# Side-chain requirements of a nanobody designed against TnpV

The starting design was a nanobody (VHH) of 115 residues directed against the TnpV protein of Bacillota. It could not be placed on the target with confidence, so none of its contacts could be described at the outset. Every structure and outcome reported here was computed, and none was measured experimentally.

Target sequence: MTDTLFEQLGGTYTQTGDYLLPDLSLPAEKDNRPIGIWGQRRLRHLKQYHKAIYYNLLTSGKLHSHLADVEEQAQDLFYRLVKEYAEKEGITEQLKSTDQMKWVGKMSAIRNAATEIINRELIYT

Starting nanobody: QLQLVESGGGLVQAGGSMRLSCAASRNIRLSPVGWHRQAPGKQRELVAKIYYIFITYADSVKGRFTISRDNTKNTVYLQMNSLKVEDTAVYYCAALPGLSSRLYWGQGTQVTVSS

Predicted starting complex, target first:
Amino acid sequence: MTDTLFEQLGGTYTQTGDYLLPDLSLPAEKDNRPIGIWGQRRLRHLKQYHKAIYYNLLTSGKLHSHLADVEEQAQDLFYRLVKEYAEKEGITEQLKSTDQMKWVGKMSAIRNAATEIINRELIYT
Amino acid sequence: QLQLVESGGGLVQAGGSMRLSCAASRNIRLSPVGWHRQAPGKQRELVAKIYYIFITYADSVKGRFTISRDNTKNTVYLQMNSLKVEDTAVYYCAALPGLSSRLYWGQGTQVTVSS
Repeated sequence: MTDTLFEQLGGTYTQTGDYLLPDLSLPAEKDNRPIGIWGQRRLRHLKQYHKAIYYNLLTSGKLHSHLADVEEQAQDLFYRLVKEYAEKEGITEQLKSTDQMKWVGKMSAIRNAATEIINRELIYT
Repeated sequence: QLQLVESGGGLVQAGGSMRLSCAASRNIRLSPVGWHRQAPGKQRELVAKIYYIFITYADSVKGRFTISRDNTKNTVYLQMNSLKVEDTAVYYCAALPGLSSRLYWGQGTQVTVSS
């Protein structure tokens, strides 16, 4: 006997008396990617300024996946921007060990610039 | 899910110019997108990559090729100038729409540079 559609989607059955009853646990895995500061900023922005998009995502069950996508992209872009700008500024681990305050100042400026770019390009759109 | 369609290839004389286009089926503004090429009997190699403002070129094409993006058309371009016979290859567009996704490839477009 060929698998039912339920079994093809990863469902199982449990025997109860003379009846084979479907196991009601759903086979599809929810998106469990973490939401951090970028995703939370995106959520707040959508709720405040893009209510139609927000409610569409919420009611379609895609809100978490959207926020997780934004979070992942923001983290990747942040890492790449900071790395690239630090290389262009000549900021090194040697600078960190020889003049920690200068290193902190330069890295803070770079992180702020990267944050502004991510806010403009990903979060507040 | 993501579809990429290359166009613009063909036959061109050495020293000439050609522009390739890679049209995406959805927004790729912040996705890493690259042009790769594969000559007969050789492995596929990265030619140019664009990710937001970050652009990388293979040494063999620096100064001759320019990658650019038109976000209103979801299209990435490769402008190829001063073409050489050794640039002859199938050129593929590739994109990474998310860090957890696989790399997506177009079907490729043939570029043939004659002497």

Residues are numbered sequentially along each chain, not by an antibody scheme. All mutations were in the binder, and each mutant was built from, and compared with, the best design so far.

## 1. R29D/Y51R/Y52I

Predicted affinity fell with R29D/Y51R/Y52I. The mutations reversed a charge in CDR1 and replaced two CDR2 aromatic rings with a basic and a branched aliphatic side chain. Neither parent nor mutant had a reliable placement, so contacts could not explain the decline. The starting design was kept.

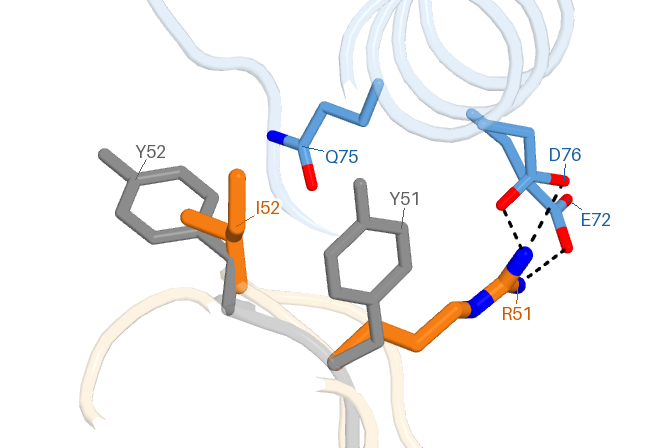
Y51R and Y52I near target E72, Q75 and D76, with the parent laid onto the mutant's pose; old side chains are gray, new ones orange and target residues blue. Only one of the repeated predictions is pictured each time, with dashes for its possible hydrogen bonds; the discussion ignores those that don't recur across predictions.

## 2. G98L

With G98L in CDR3, the modelled interface improved greatly. The nanobody now took up a defined position, with its new leucine against Q73, L77 and R80 on a helical stretch of the target. Leucine probably supplied a nonpolar anchor that glycine could not, and it may also have restricted the loop's flexibility. G98L was carried forward.

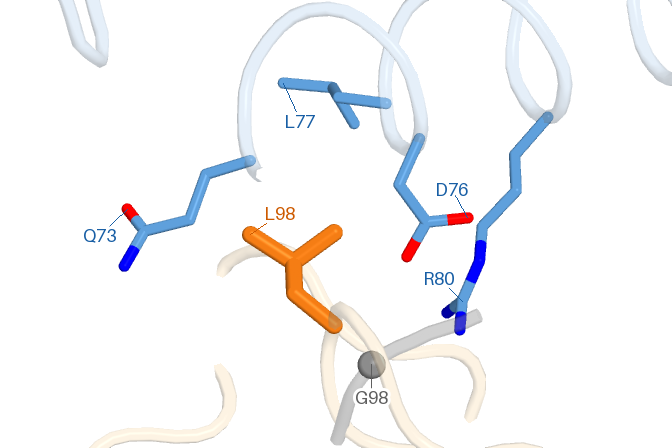
G98L beside target Q73, D76, L77 and R80, with the parent laid onto the mutant's pose.

## 3. L30I/L96Y/L98I

L30I/L96Y/L98I was expected to reduce affinity sharply. In the parent, binder L30 lay against target E121 and L122, while binder L96 and L98 both met target R80, the former with a backbone hydrogen bond as well. The mutant could no longer be placed reliably. Since all three replacements were largely hydrophobic, shape may have mattered, although no single mutation could be blamed.

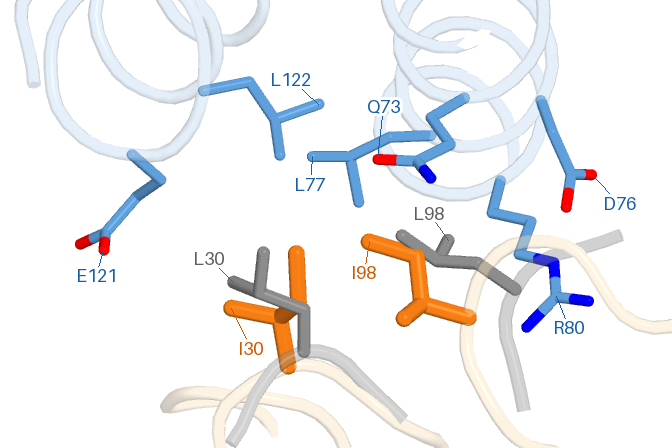
L98I and L30I, laid onto the parent's pose, near target Q73, L77, R80, E121 and L122.

## 4. L30F/Y52L/I53D

The modelled interface deteriorated markedly with L30F/Y52L/I53D. Binder F30 retained target E121 but exchanged L122 for L77. Binder L52 met target L81, giving up the tyrosine's packing against I117 and E121 and its hydrogen bonds to R120 and E121. Binder I53 had rested on target Y85, whereas aspartate only grazed K88. Any of these changes could have contributed.

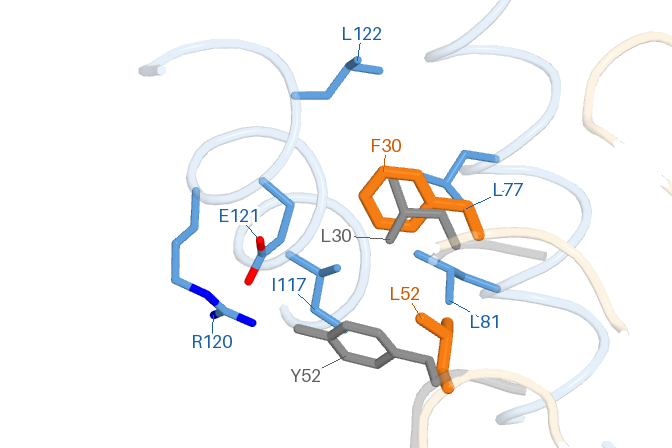
L30F and Y52L among target L77, L81, I117, R120, E121 and L122.

## 5. Y52H

Y52H alone lowered predicted affinity. Histidine kept this CDR2 position in contact with target I117, but lost the packing against E121 and the hydrogen bonds to R120 and E121. The smaller ring probably could not reach as far as tyrosine with its hydroxyl group. The G98L mutant remained the best design so far.

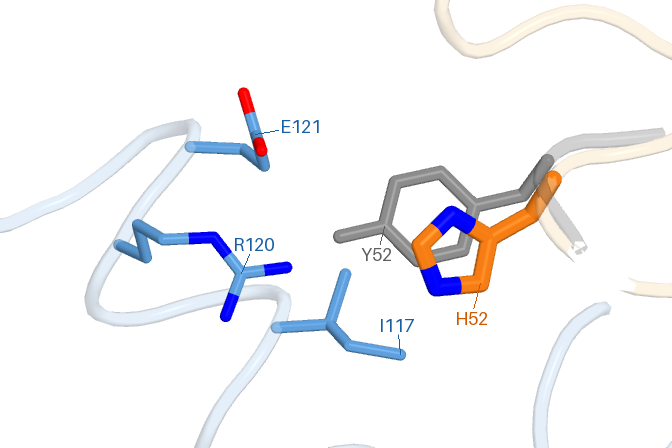
Y52H beside target I117, R120 and E121.

## 6. F54D

A large fall in predicted affinity followed F54D. The CDR2 phenylalanine had lain against target E84, Y85 and K88, and with aspartate no dependable binding position emerged. The mutation removed a broad nonpolar surface and may have brought a negative charge close to target E84, either of which could have unsettled the complex.

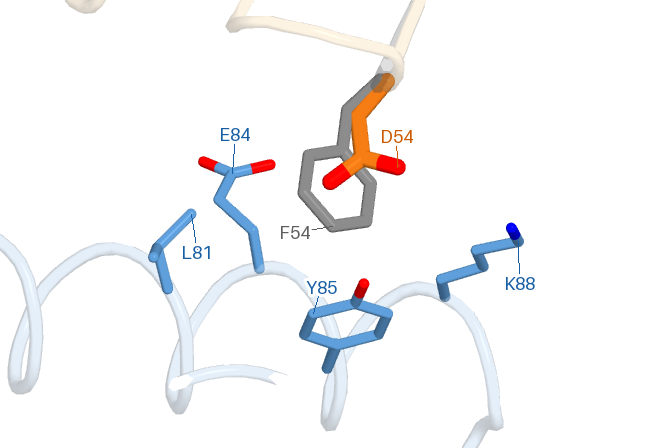
F54D, laid onto the parent's pose, near target L81, E84, Y85 and K88.

## 7. Y51F

Predicted affinity rose with Y51F. Phenylalanine preserved the tyrosine's contacts with target R80, L81 and E84 and also reached L77. Leucines flanked by the aliphatic stems of charged residues offer a largely nonpolar surface, which plausibly suited a ring without a hydroxyl. Y51F joined G98L in the best design so far.

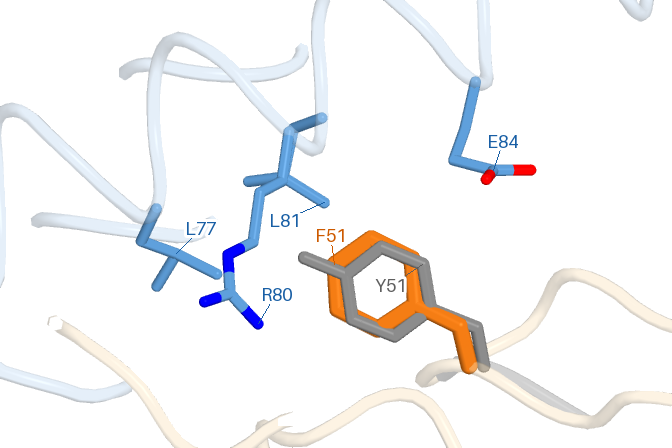
Y51F among target L77, R80, L81 and E84.

## 8. F54V

F54V caused the modelled interface to deteriorate substantially. Valine still met target Y85 but no longer reached E84 or K88, and a new backbone hydrogen bond between binder I55 and target K88 did not compensate. Hydrophobicity alone therefore seemed insufficient here, and the size and flat face of the ring probably mattered too.

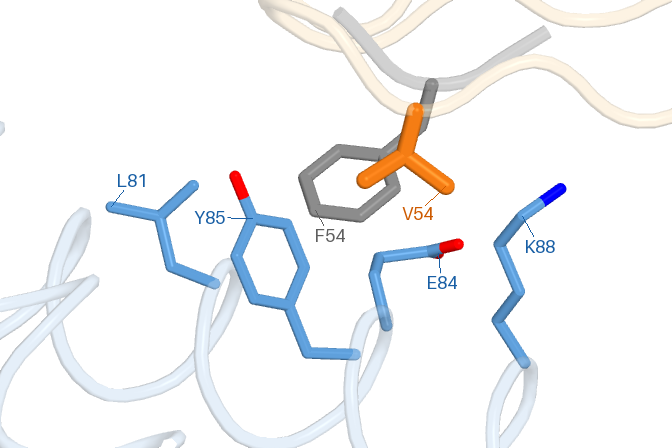
F54V beside target L81, E84, Y85 and K88.

## 9. P32E/Y52L/L103E

P32E/Y52L/L103E was expected to enhance affinity. In CDR1, proline had only brushed target R80, whereas glutamate formed a salt bridge with it, despite lying near the like charge of target E84. Binder L52 kept contact with target E121 but lost I117 and the tyrosine's hydrogen bonds. Position 103 in CDR3 made no persistent contact before or after. Elsewhere, binder L98 gained target D76, and binder L30 loosened from target E121.

The salt bridge was a plausible source of the gain, but the mutations were not separated on this background. All three were carried forward.

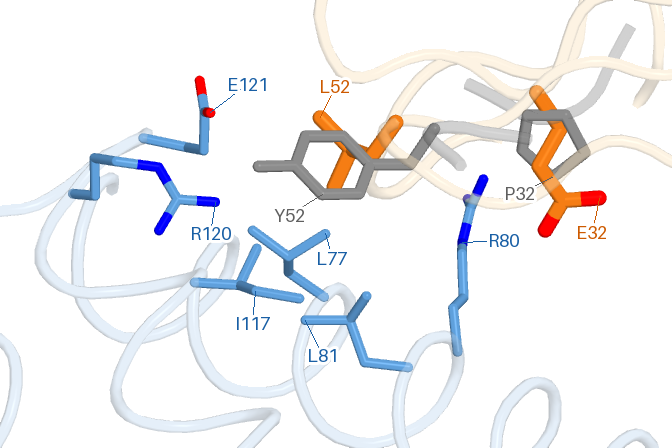
Y52L and P32E with target L77, R80, L81, I117, R120 and E121.

## 10. F54H

Predicted affinity dropped steeply with F54H. Histidine retained the packing against target E84 and Y85 and added a hydrogen bond to Y85, while binder L52 gained target L81. However, binder E32 lost its salt bridge to target R80, and binder F51 parted from target E84. A smaller, more polar ring may have shifted the nanobody at the expense of these contacts.

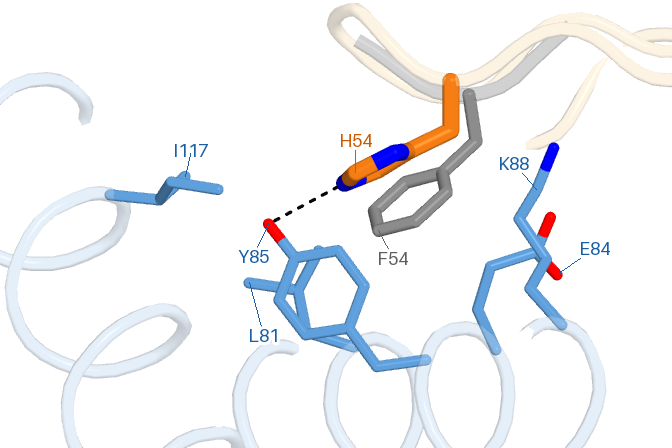
F54H near target L81, E84, Y85, K88 and I117.

## 11. L96Q/P97D/L99N

The CDR3 mutant L96Q/P97D/L99N had a far poorer modelled interface. Binder positions 96 and 97 lost their backbone hydrogen bonds to target R80 and made no lasting contact. Binder L99 had spanned target E72, Q73 and D76, with a backbone hydrogen bond to D76, but asparagine merely rested against D76. The salt bridge from binder K49 to target E84 also disappeared, along with some packing by binder F51 and L98. Together, the polar replacements appeared to loosen the loop from the helix.

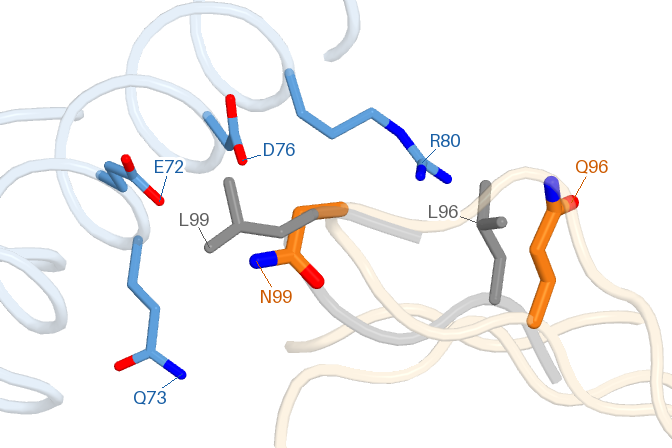
L99N and L96Q beside target E72, Q73, D76 and R80.

## 12. R29K/L96D/L99Y

R29K/L96D/L99Y greatly lowered predicted affinity. Lysine kept the salt bridge to target E121 but lacked arginine's hydrogen bond to that residue's backbone. Binder Y99 retained the backbone hydrogen bond to target D76 but no longer packed against it. Binder D96 gained a salt bridge to target R80, while those from binder E32 to target R80 and binder K49 to target E84 were lost. The new ion pair may thus have displaced an existing one, though its share in the outcome was not isolated.

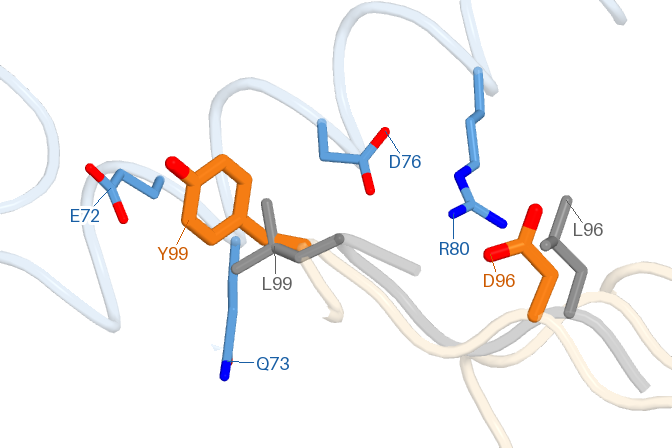
L99Y and L96D beside target E72, Q73, D76 and R80.

## 13. K49N/L52Y/L96D

The modelled interface deteriorated severely with K49N/L52Y/L96D. Binder N49 lost the lysine's salt bridge to target E84, and binder D96 again traded nonpolar packing against target R80 for a salt bridge. The restored binder Y52 recovered its former contacts with target I117, R120 and E121. The cost therefore more likely came from K49N, L96D or both.

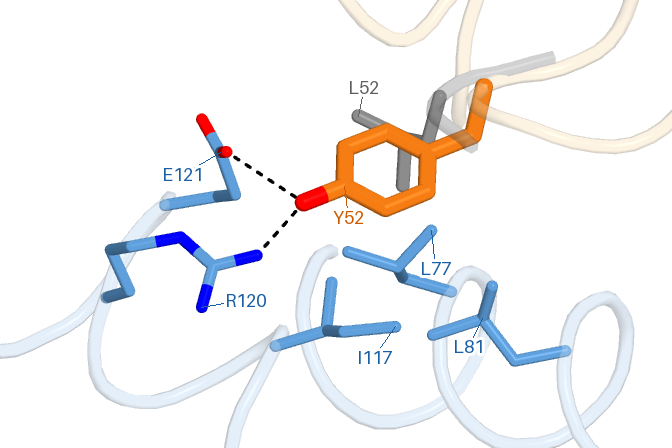
L52Y among target L77, L81, I117, R120 and E121.

## 14. L98D

L98D was expected to reduce affinity. Leucine had fitted against target Q73, D76, L77 and R80, whereas aspartate only skimmed D76 and R80. Binder L30 and L99 found new contacts, but binder E32 and K49 lost their salt bridges. A short, charged side chain was probably ill suited to a site bordered by the target's nonpolar L77 and acidic D76.

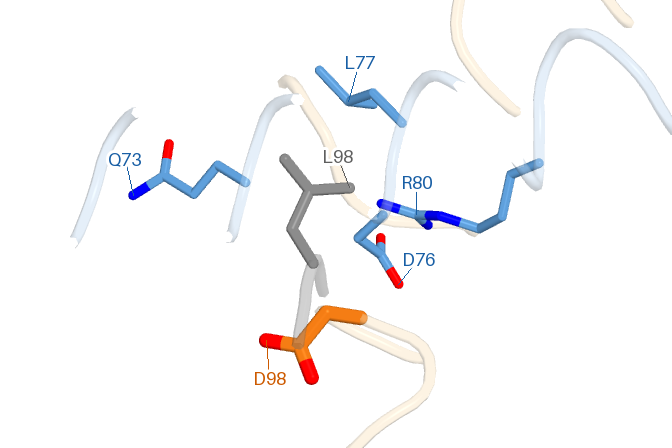
L98D beside target Q73, D76, L77 and R80.

## 15. R29N/F51Y/L96W

With R29N/F51Y/L96W, predicted affinity fell heavily. The mutations removed the charge that had paired with target E121, restored the less favorable hydroxyl at binder position 51, and put a bulky indole where leucine had met target R80. The mutant's placement was too uncertain to show which change mattered most.

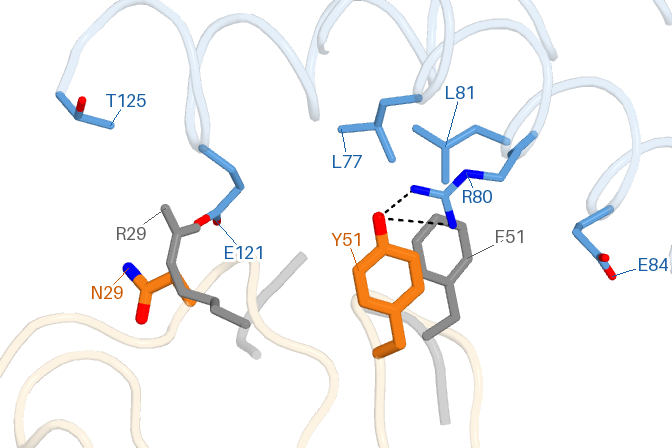
F51Y and R29N with target L77, R80, L81, E84, E121 and T125.

## 16. E32Y

E32Y left predicted affinity essentially unchanged. Tyrosine gave up the salt bridge to target R80 but lay against R80 and E84, replacing a like-charge approach to E84 with a hydrogen bond. Binder L30 gained contacts, while binder K49, L52 and L96 lost some. These effects apparently balanced, suggesting that a negative charge was not essential here. The best design so far kept E32.

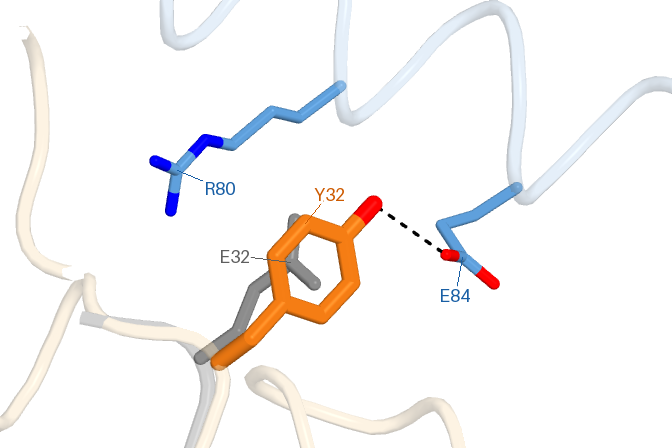
E32Y beside target R80 and E84.

## 17. F54Y

F54Y was expected to reduce affinity drastically. Phenylalanine had rested against target E84 and Y85, but the tyrosine mutant could not be positioned with confidence. The added hydroxyl may have been too bulky or too polar for the site, although there were no reliable contacts to confirm this.

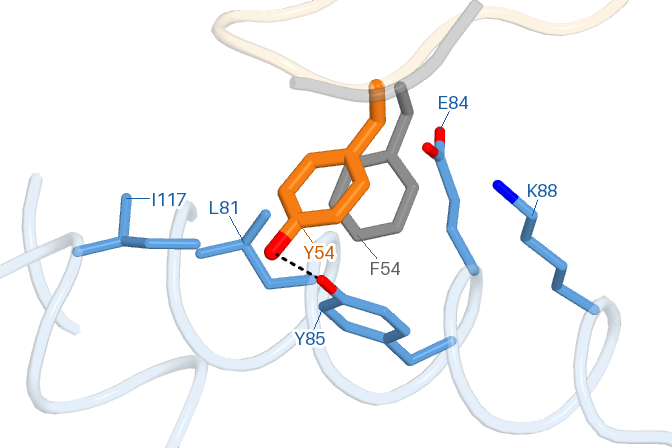
F54Y near target L81, E84, Y85, K88 and I117.

## 18. R29N/L30F/E32N

The CDR1 mutant R29N/L30F/E32N showed a large loss of predicted affinity. The asparagines removed the charges that had paired with target E121 and R80, and phenylalanine enlarged a residue that had been in only light contact with target E121 and L122. No trustworthy arrangement of the complex remained, and lost charge could not be distinguished from added bulk as the cause.

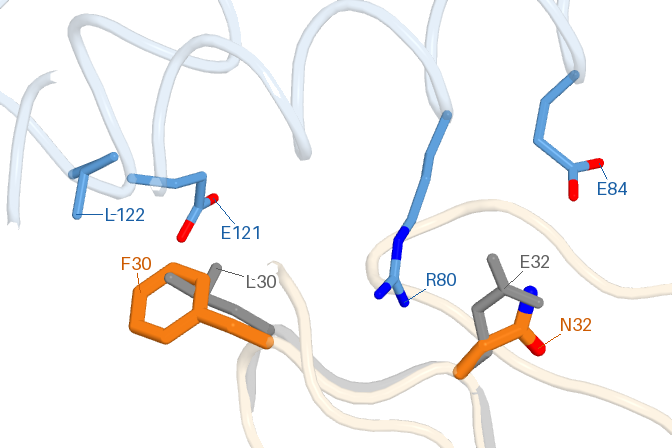
L30F and E32N, laid onto the parent's pose, near target R80, E84, E121 and L122.

## 19. L99R

With L99R, the modelled interface deteriorated greatly. Arginine formed salt bridges with target E72 and D76 but gave up the leucine's packing and backbone hydrogen bond at D76. Binder K49, F51 and L52 also lost contacts with target E84, L81 and E121, respectively. Accommodating the long side chain may have displaced CDR2, outweighing the local match of charges.

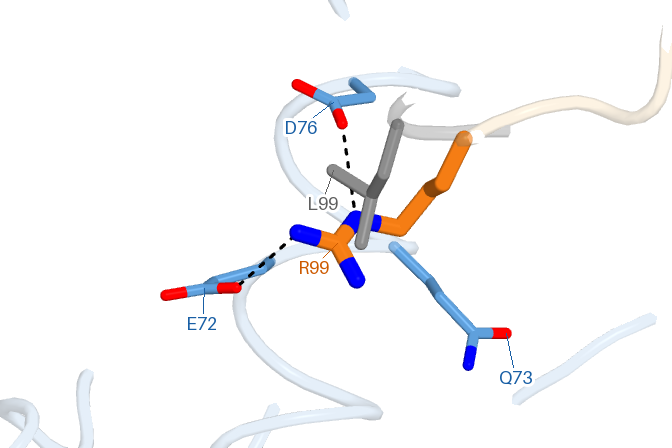
L99R beside target E72, Q73 and D76.

## The final design and the preferences of the target

The best design overall was mutant 9, which differed from the start by P32E/Y51F/Y52L/G98L/L103E. Its predicted affinity was far higher than that of the starting design, and its interface with the target's helices was modelled with confidence.

Final nanobody: QLQLVESGGGLVQAGGSMRLSCAASRNIRLSEVGWHRQAPGKQRELVAKIFLIFITYADSVKGRFTISRDNTKNTVYLQMNSLKVEDTAVYYCAALPLLSSREYWGQGTQVTVSS

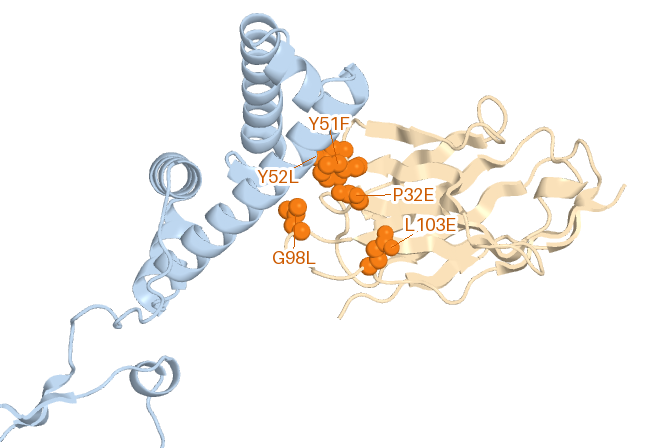
The whole final complex, with the target in pale blue, the binder in pale orange and the side chains that differ from the start as orange spheres.

The predictions favored a core of well-fitted nonpolar side chains along the target helix from E72 to Y85, even though much of that surface is charged. In CDR3, they favored leucine at position 98, against target Q73, D76, L77 and R80, and leucine at position 99, against target E72, Q73 and D76. Binder L96 and P97 held target R80 through backbone hydrogen bonds, although neither was mutated alone. In CDR2, phenylalanine was preferred at position 51, over target L77 and L81, and at position 54, against target E84 and Y85, where aspartate, valine, histidine and tyrosine all fared much worse.

Around this core, binder R29, E32 and K49 formed salt bridges with target E121, R80 and E84, respectively, but the evidence for each was weaker. Binder position 32 accepted tyrosine equally well. Position 52 preferred tyrosine to histidine and carried leucine in the best combination.

The predictions argued against adding hydroxyls to the two CDR2 phenylalanines, shrinking the ring at position 54, or making the contacting CDR3 leucines polar or charged. A new salt bridge or hydrogen bond generally failed to raise predicted affinity when it cost packing in this core.